The target was a (2Fe-2S) ferredoxin domain-containing protein from Pseudobdellovibrionaceae.

Target sequence: MLKNYNPKFTKGSLFICTKCGKDFSDPKPERAEKLKSDLRSDLKEIDAHKKIRVMTSGCLGLCQKDEQTFAYYPNYGEMEMLSTSDDFKTAKSDILTYIKTKL

Starting nanobody, numbered sequentially along the chain: QVQLQESGGGLEQPGGSLRLSCATSGVIYDKGLIGWYRQAPGKQRELVATFLGERIIAYADFVEGRFTISRDNAKNTVYLQMNGLRPEDTAVYYCHAKQFPAGTVSSEDYWGQGTQVTVSS

Folding the sequences together gives this model.
Amino acid sequence: MLKNYNPKFTKGSLFICTKCGKDFSDPKPERAEKLKSDLRSDLKEIDAHKKIRVMTSGCLGLCQKDEQTFAYYPNYGEMEMLSTSDDFKTAKSDILTYIKTKL
Amino acid sequence: QVQLQESGGGLEQPGGSLRLSCATSGVIYDKGLIGWYRQAPGKQRELVATFLGERIIAYADFVEGRFTISRDNAKNTVYLQMNGLRPEDTAVYYCHAKQFPAGTVSSEDYWGQGTQVTVSS
């Protein structure tokens, strides 16, 4: 029998694409991992790190030049797929702002 | 203090175009939402288009590529270019800002007084 666990992330999960911003010759997974790490720290500072879990993922099906794609899967409701700048500071600020709209 | 003032509404024929403007003050564009909602008589206010932070743009499905949101940060103005207007677009259009005060999980919503858009049938 499968054991079903209640997740500790009360709002949902957010996935940062590791493959975005590429032209198939220079993927930038380190940016996605650093975005994840920095956003988790920012969420912990406002006591929201257990509301939305930030993770990384492979291709989300929307790869565009000069953009950082991410997806939000709420515990309830429809998922959303979004993109922002490939500039690290802009992407981090935009994704954090997006997360705040979901808290 | 956040203040929002819409202009540019009016009467147009189907297939026509209008450009709405929202003059803003006190808005922090790269750390909140700024955009447009509309409300037709007897209906709930609904999202049309918004910036989220610096580069994220969201459009409602009914826009179908006909409207474009833009902004001029030097003029503190947000625009909605409305092309291919339909009678169903008849509504009061509101400028909206959502701000997130530092150090909180709370948000604050600000609305303009609205500008009427009427598309004749």

Every structure and every verdict on binding here came from prediction, not experiment.

The first step changed I to T at position 56 and V to P at position 105, and the variant underperformed the starting design by far in silico. I56 in CDR2 had packed against target F70 and D94, and V105 in CDR3 against target L103. No reliable pose emerged. Polar threonine may have suited the aromatic F70 poorly, but neither mutation was tested alone.

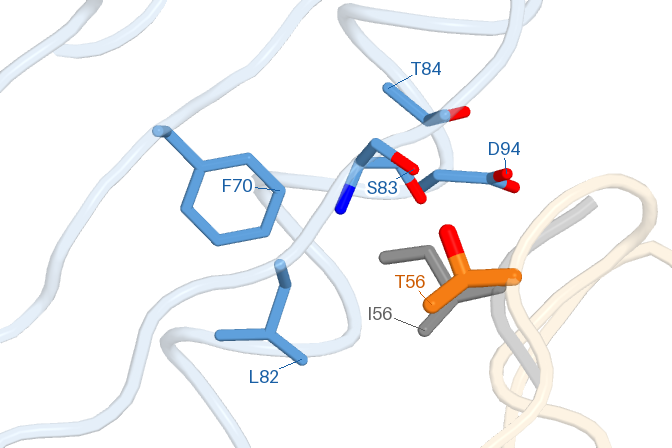
I to T at position 56, overlaid on the parent's pose near target F70, L82 and D94, with the old side chain gray, the new one orange and target residues blue. In every panel, a dashed line is a polar contact in that particular model; some don't hold up in repeat predictions, and the text doesn't count them.

Step 2 combined G to T at position 32, R to L at position 55 and F to E at position 100. It fell far below the parent in silico and could not be placed with confidence. G32 had only grazed target T97, but R55 had made a backbone hydrogen bond to target D94, and F100 had rested on target K100 and T101. Replacing that ring with a charge may have been costly.

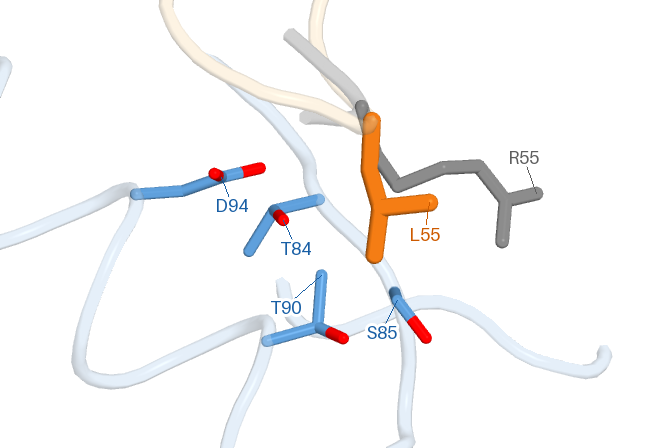
R to L at position 55, overlaid on the parent's pose near target T84, S85, T90 and D94.

Next came D to N at position 30, K to D at position 31, L to I at position 52 and F to Q at position 100, which together underperformed heavily in silico. In the parent, D30 had a backbone hydrogen bond to target S93, K31 made only glancing contact, and L52 lay against target T97 and Y98. The new pose was uncertain, and blame could not be divided.

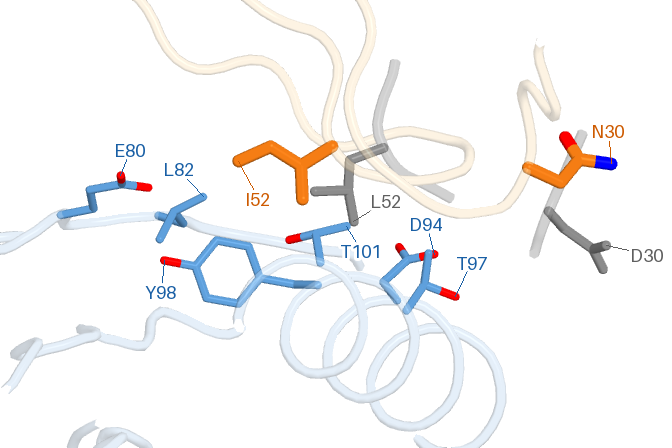
L to I at position 52 and D to N at position 30, with target D94, T97, Y98 and T101.

In step 4, F to W at position 100 alone greatly underperformed the parent in silico, leaving no dependable pose. Tryptophan is aromatic too, but its larger ring system may not have fitted where phenylalanine met target K100 and T101.

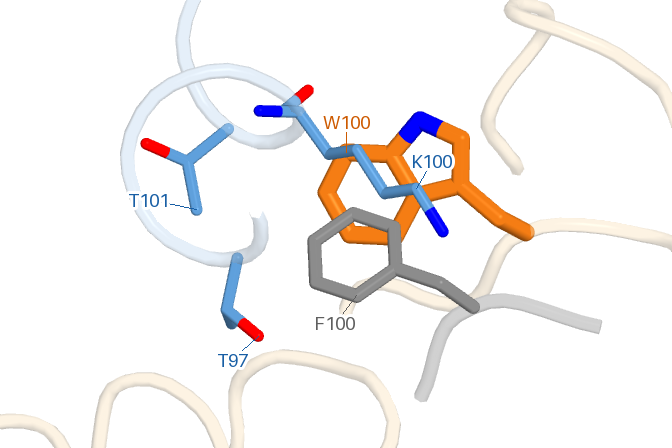
F to W at position 100, with target T97, K100 and T101.

A to K at position 58, in CDR2, outperformed the parent in silico. Alanine had made no lasting contact, whereas lysine formed a salt bridge with target E80 and packed against target L82, both on a strand. Its long hydrocarbon stem and charged tip suited this pair, apparently outweighing the nearby positive charge of target K102. This variant became the parent.

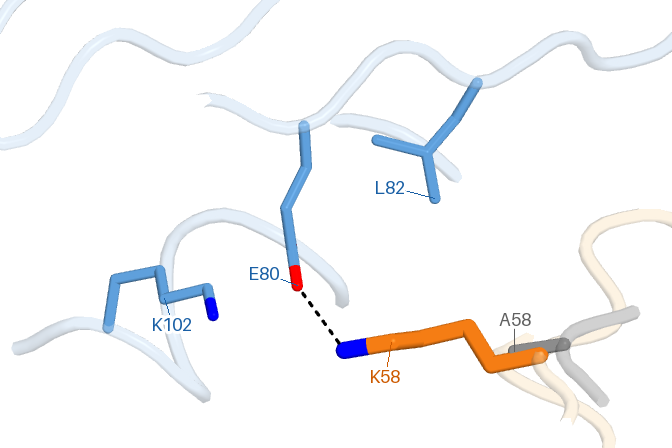
A to K at position 58, with target E80, L82 and K102.

Step 6, G to K at position 103 in CDR3, underperformed by a wide margin in silico. Glycine had just brushed target I46, while lysine packed against target E45 and formed a salt bridge with it. The contacts did not explain the loss, and an added ion pair was evidently no guarantee of improvement.

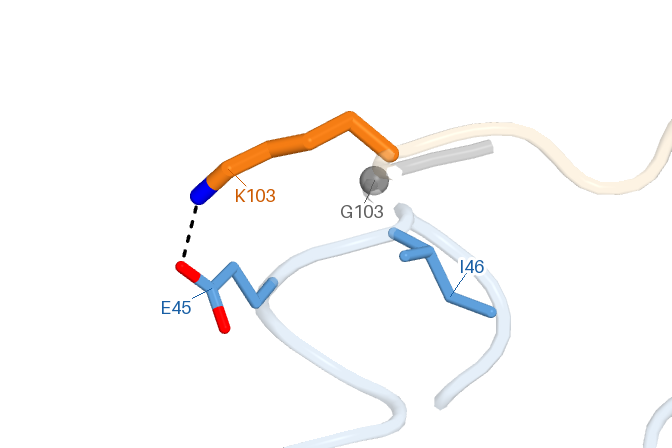
G to K at position 103, with target E45 and I46.

Changing K to G at position 31, L to F at position 33 and G to A at position 53 also left the design far behind the parent in silico. L33 in CDR1 had packed against target T101, while the other two had merely skimmed the same helix. No credible pose was found, and added bulk at 33 or 53 may have crowded that surface.

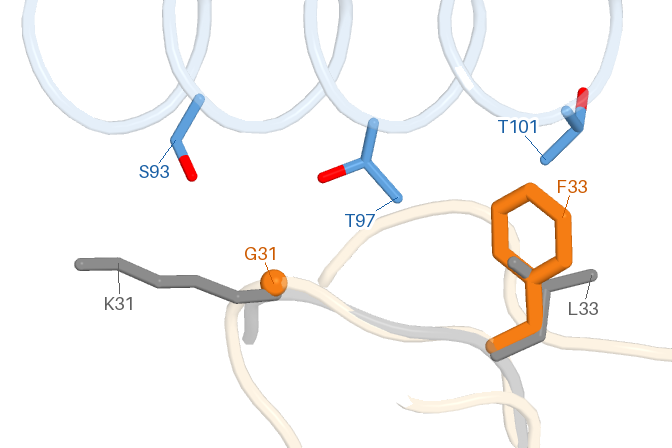
K to G at position 31 and L to F at position 33, overlaid on the parent's pose near target S93, T97 and T101.

In step 8, F to L at position 100 severely underperformed in silico, again without a trustworthy pose. Leucine kept the hydrophobic character but lacked the flat ring. With tryptophan also faring badly, the surface at target K100 and T101 seemed to favor phenylalanine's particular size and shape.

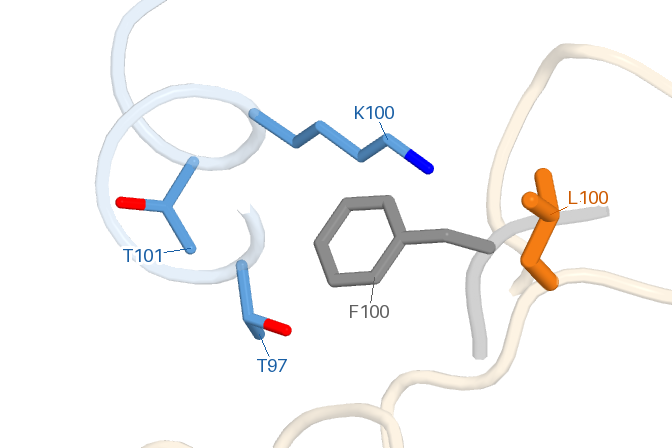
F to L at position 100, overlaid on the parent's pose near target T97, K100 and T101.

Step 9 made three mutations, I to V at position 56, F to G at position 100 and G to P at position 103, and underperformed drastically in silico. The pose was unresolved. Valine shortened a side chain that had reached target F70, T84 and D94, and proline constrained CDR3, though losing the F100 ring might have been enough by itself.

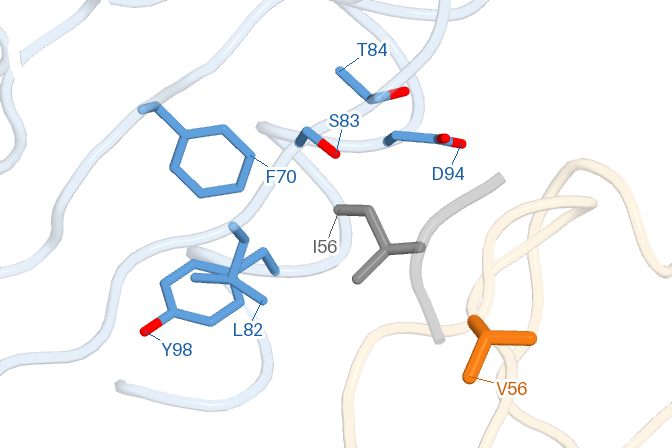
I to V at position 56, overlaid on the parent's pose near target F70, L82, T84 and D94.

G to S at position 32 with T to S at position 104 fell well short of the parent in silico, a large loss. The old residues had only grazed target T97 and I46, respectively, so their contacts did not explain why the model could no longer settle on a pose.

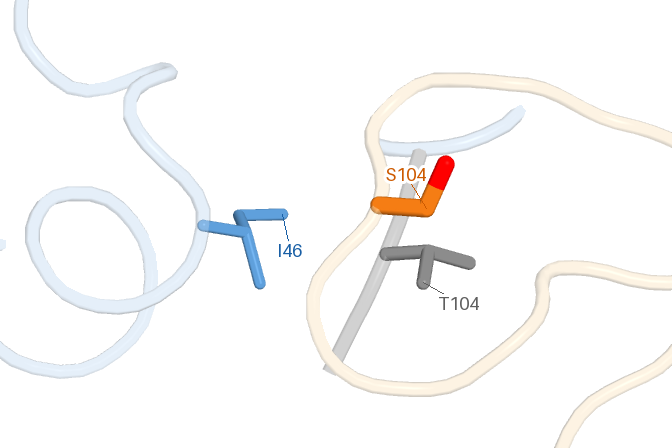
T to S at position 104, with target I46.

Step 11 paired L to G at position 52 with R to S at position 55 and greatly underperformed in silico. L52 had covered target T97 and Y98, and R55 had packed against target T90 besides bonding to target D94. Shrinking both probably removed too much CDR2 surface, and no convincing pose remained.

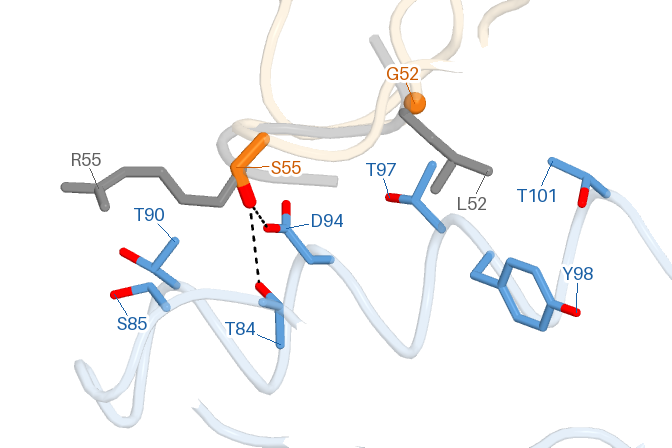
R to S at position 55 and L to G at position 52, with target T90, D94, T97 and Y98.

With E to L at position 54 and V to P at position 105, the design underperformed sharply in silico. Leucine kept the packing on target T90 and the backbone hydrogen bond to target D94, but lost glutamate's hydrogen bond to T90. Proline gave up valine's contacts with target I46 and L103. Either loss could have mattered in this parent.

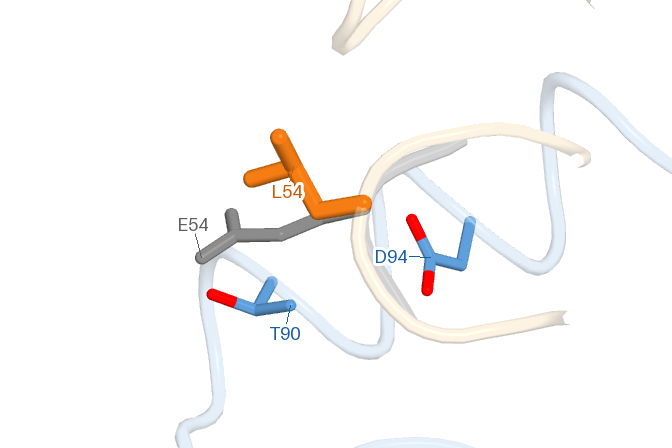
E to L at position 54, with target T90 and D94.

Step 13 introduced G to P at position 53, E to R at position 54, K to S at position 58 and G to L at position 103. It trailed the parent by far in silico, with no reliable pose. Serine could not replace the salt bridge from K58 to target E80, and proline may have distorted CDR2 beside target D94, but the effects were inseparable.

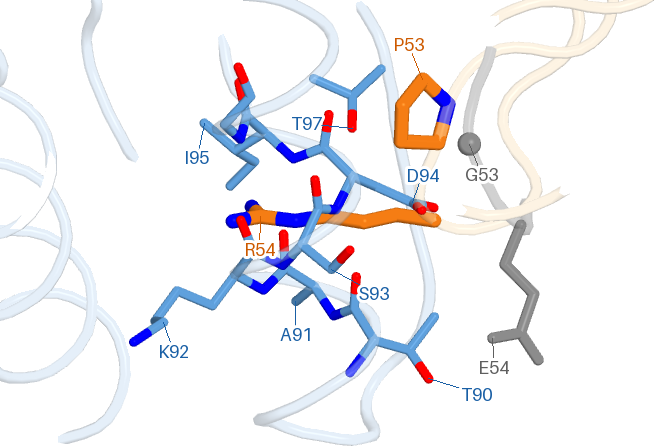
E to R at position 54 and G to P at position 53, overlaid on the parent's pose near target T90, S93, D94 and T97.

K to E at position 31 together with T to S at position 104 underperformed heavily in silico. K31 had lightly touched target S93 and T97, and T104 had brushed target I46. Such marginal contacts offered no explanation for the uncertain pose that followed.

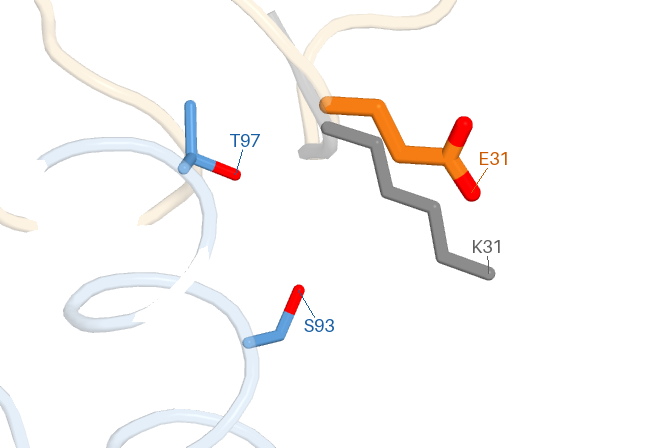
K to E at position 31, overlaid on the parent's pose near target S93 and T97.

In step 15, L to I at position 52 and V to P at position 105 outperformed the parent in silico. Isoleucine retained the packing against target T97 and Y98, while proline kept target L103 but lost target I46. No contact was gained, so a subtler fit or a stiffer CDR3 was only a possible reason. Both mutations had appeared in poorer combinations, and both were now carried forward.

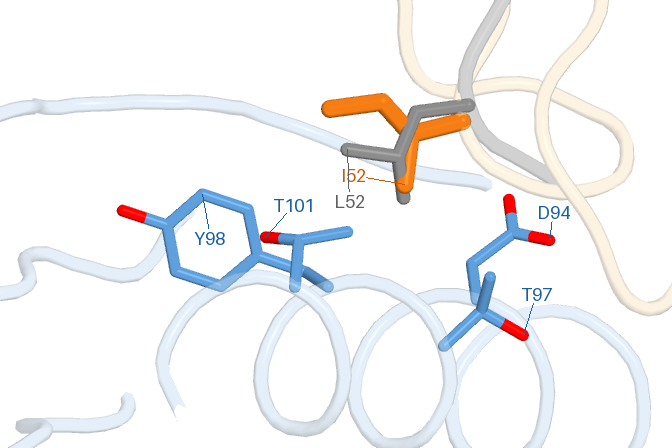
L to I at position 52, with target D94, T97, Y98 and T101.

D to S at position 30, P to Y at position 101 and G to K at position 103 jointly outperformed that new parent in silico and replaced it. S30 preserved the backbone hydrogen bond to target S93. Y101 made one to target K100, where proline had had no stable contact, and R55 gained packing against target T84. K103, damaging alone earlier, only grazed target I46. Removing proline may have freed the CDR3 backbone to bond, though that mutation was not isolated.

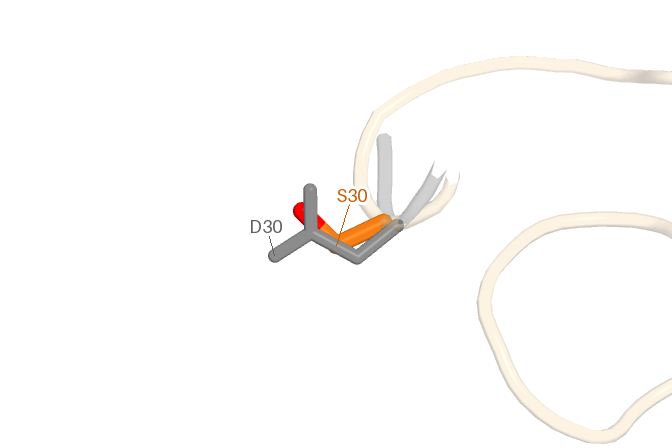
D to S at position 30, with no target residue close enough to be drawn.

Step 17, P to L at position 105, performed about level with the parent in silico. Leucine added packing against target I46 and K100 to the existing contact with target L103, yet the extra surface brought no predicted benefit. Proline stayed.

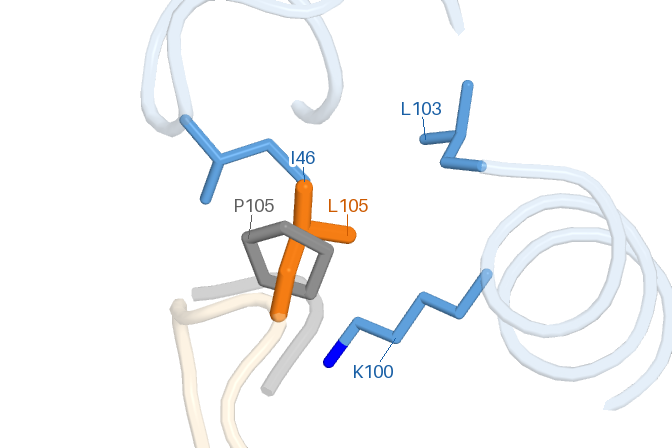
P to L at position 105, with target I46, K100 and L103.

Step 18 combined K to E at position 31, G to S at position 32, E to L at position 54 and T to S at position 104, outperforming the parent in silico. S104 gained a backbone hydrogen bond to target K100, while E31 and S32 still only skimmed target T97. L54 kept its contacts with target T90 and D94. Glutamate had already lost its hydrogen bond to T90 in this parent, perhaps making leucine easier to accept. Elsewhere, S30 lost its bond to target S93, and P105 left target L103. All four mutations had featured in large losses, suggesting that their value depended on context, and all four were kept.

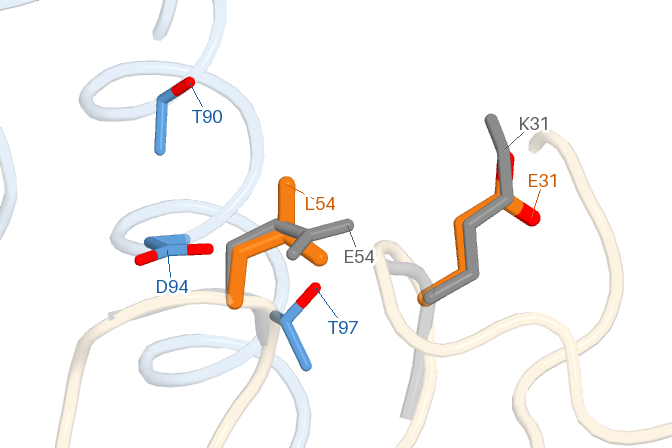
E to L at position 54 and K to E at position 31, with target T90, D94 and T97.

That variant was the best overall, far outperforming the starting nanobody in silico with a confidently modelled interface.

Final sequence: QVQLQESGGGLEQPGGSLRLSCATSGVIYSESLIGWYRQAPGKQRELVATFIGLRIIKYADFVEGRFTISRDNAKNTVYLQMNGLRPEDTAVYYCHAKQFYAKSPSSEDYWGQGTQVTVSS

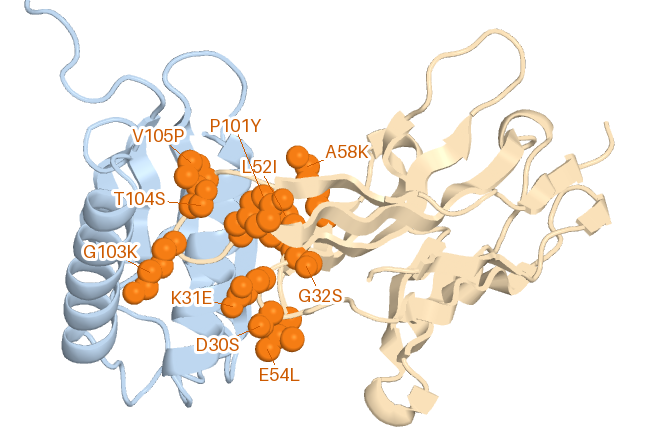
The final complex, with the target pale blue, the binder pale orange and side chains that differ from the start as orange spheres.

Overall, the predictions favored a binder that covered the target helix from T90 to K102 and reached the neighboring strands. On the helix, they favored binder F100 against target T97, K100 and T101, with aliphatic L33 and I52 against target T101 and T97/Y98, respectively. Backbone hydrogen bonds linked binder S30 to target T97, binder L54 and R55 to target D94, and binder Y101 and S104 to target K100. On the strands, they favored hydrophobic binder I56 against target F70 and L82, the long R55 against target T84 and S85, and positive K58 opposite target E80, the only mutation to help alone. Binder K103 and P105 finally met target E45 and I46, but improved designs only alongside other mutations.

The predictions argued against replacing F100 and, less directly, against shrinking binder residues 52, 55, 56 and 58 or enlarging L33 and G53. Extra contacts alone were a poor guide to predicted binding, and each combination had to be judged in its own parent.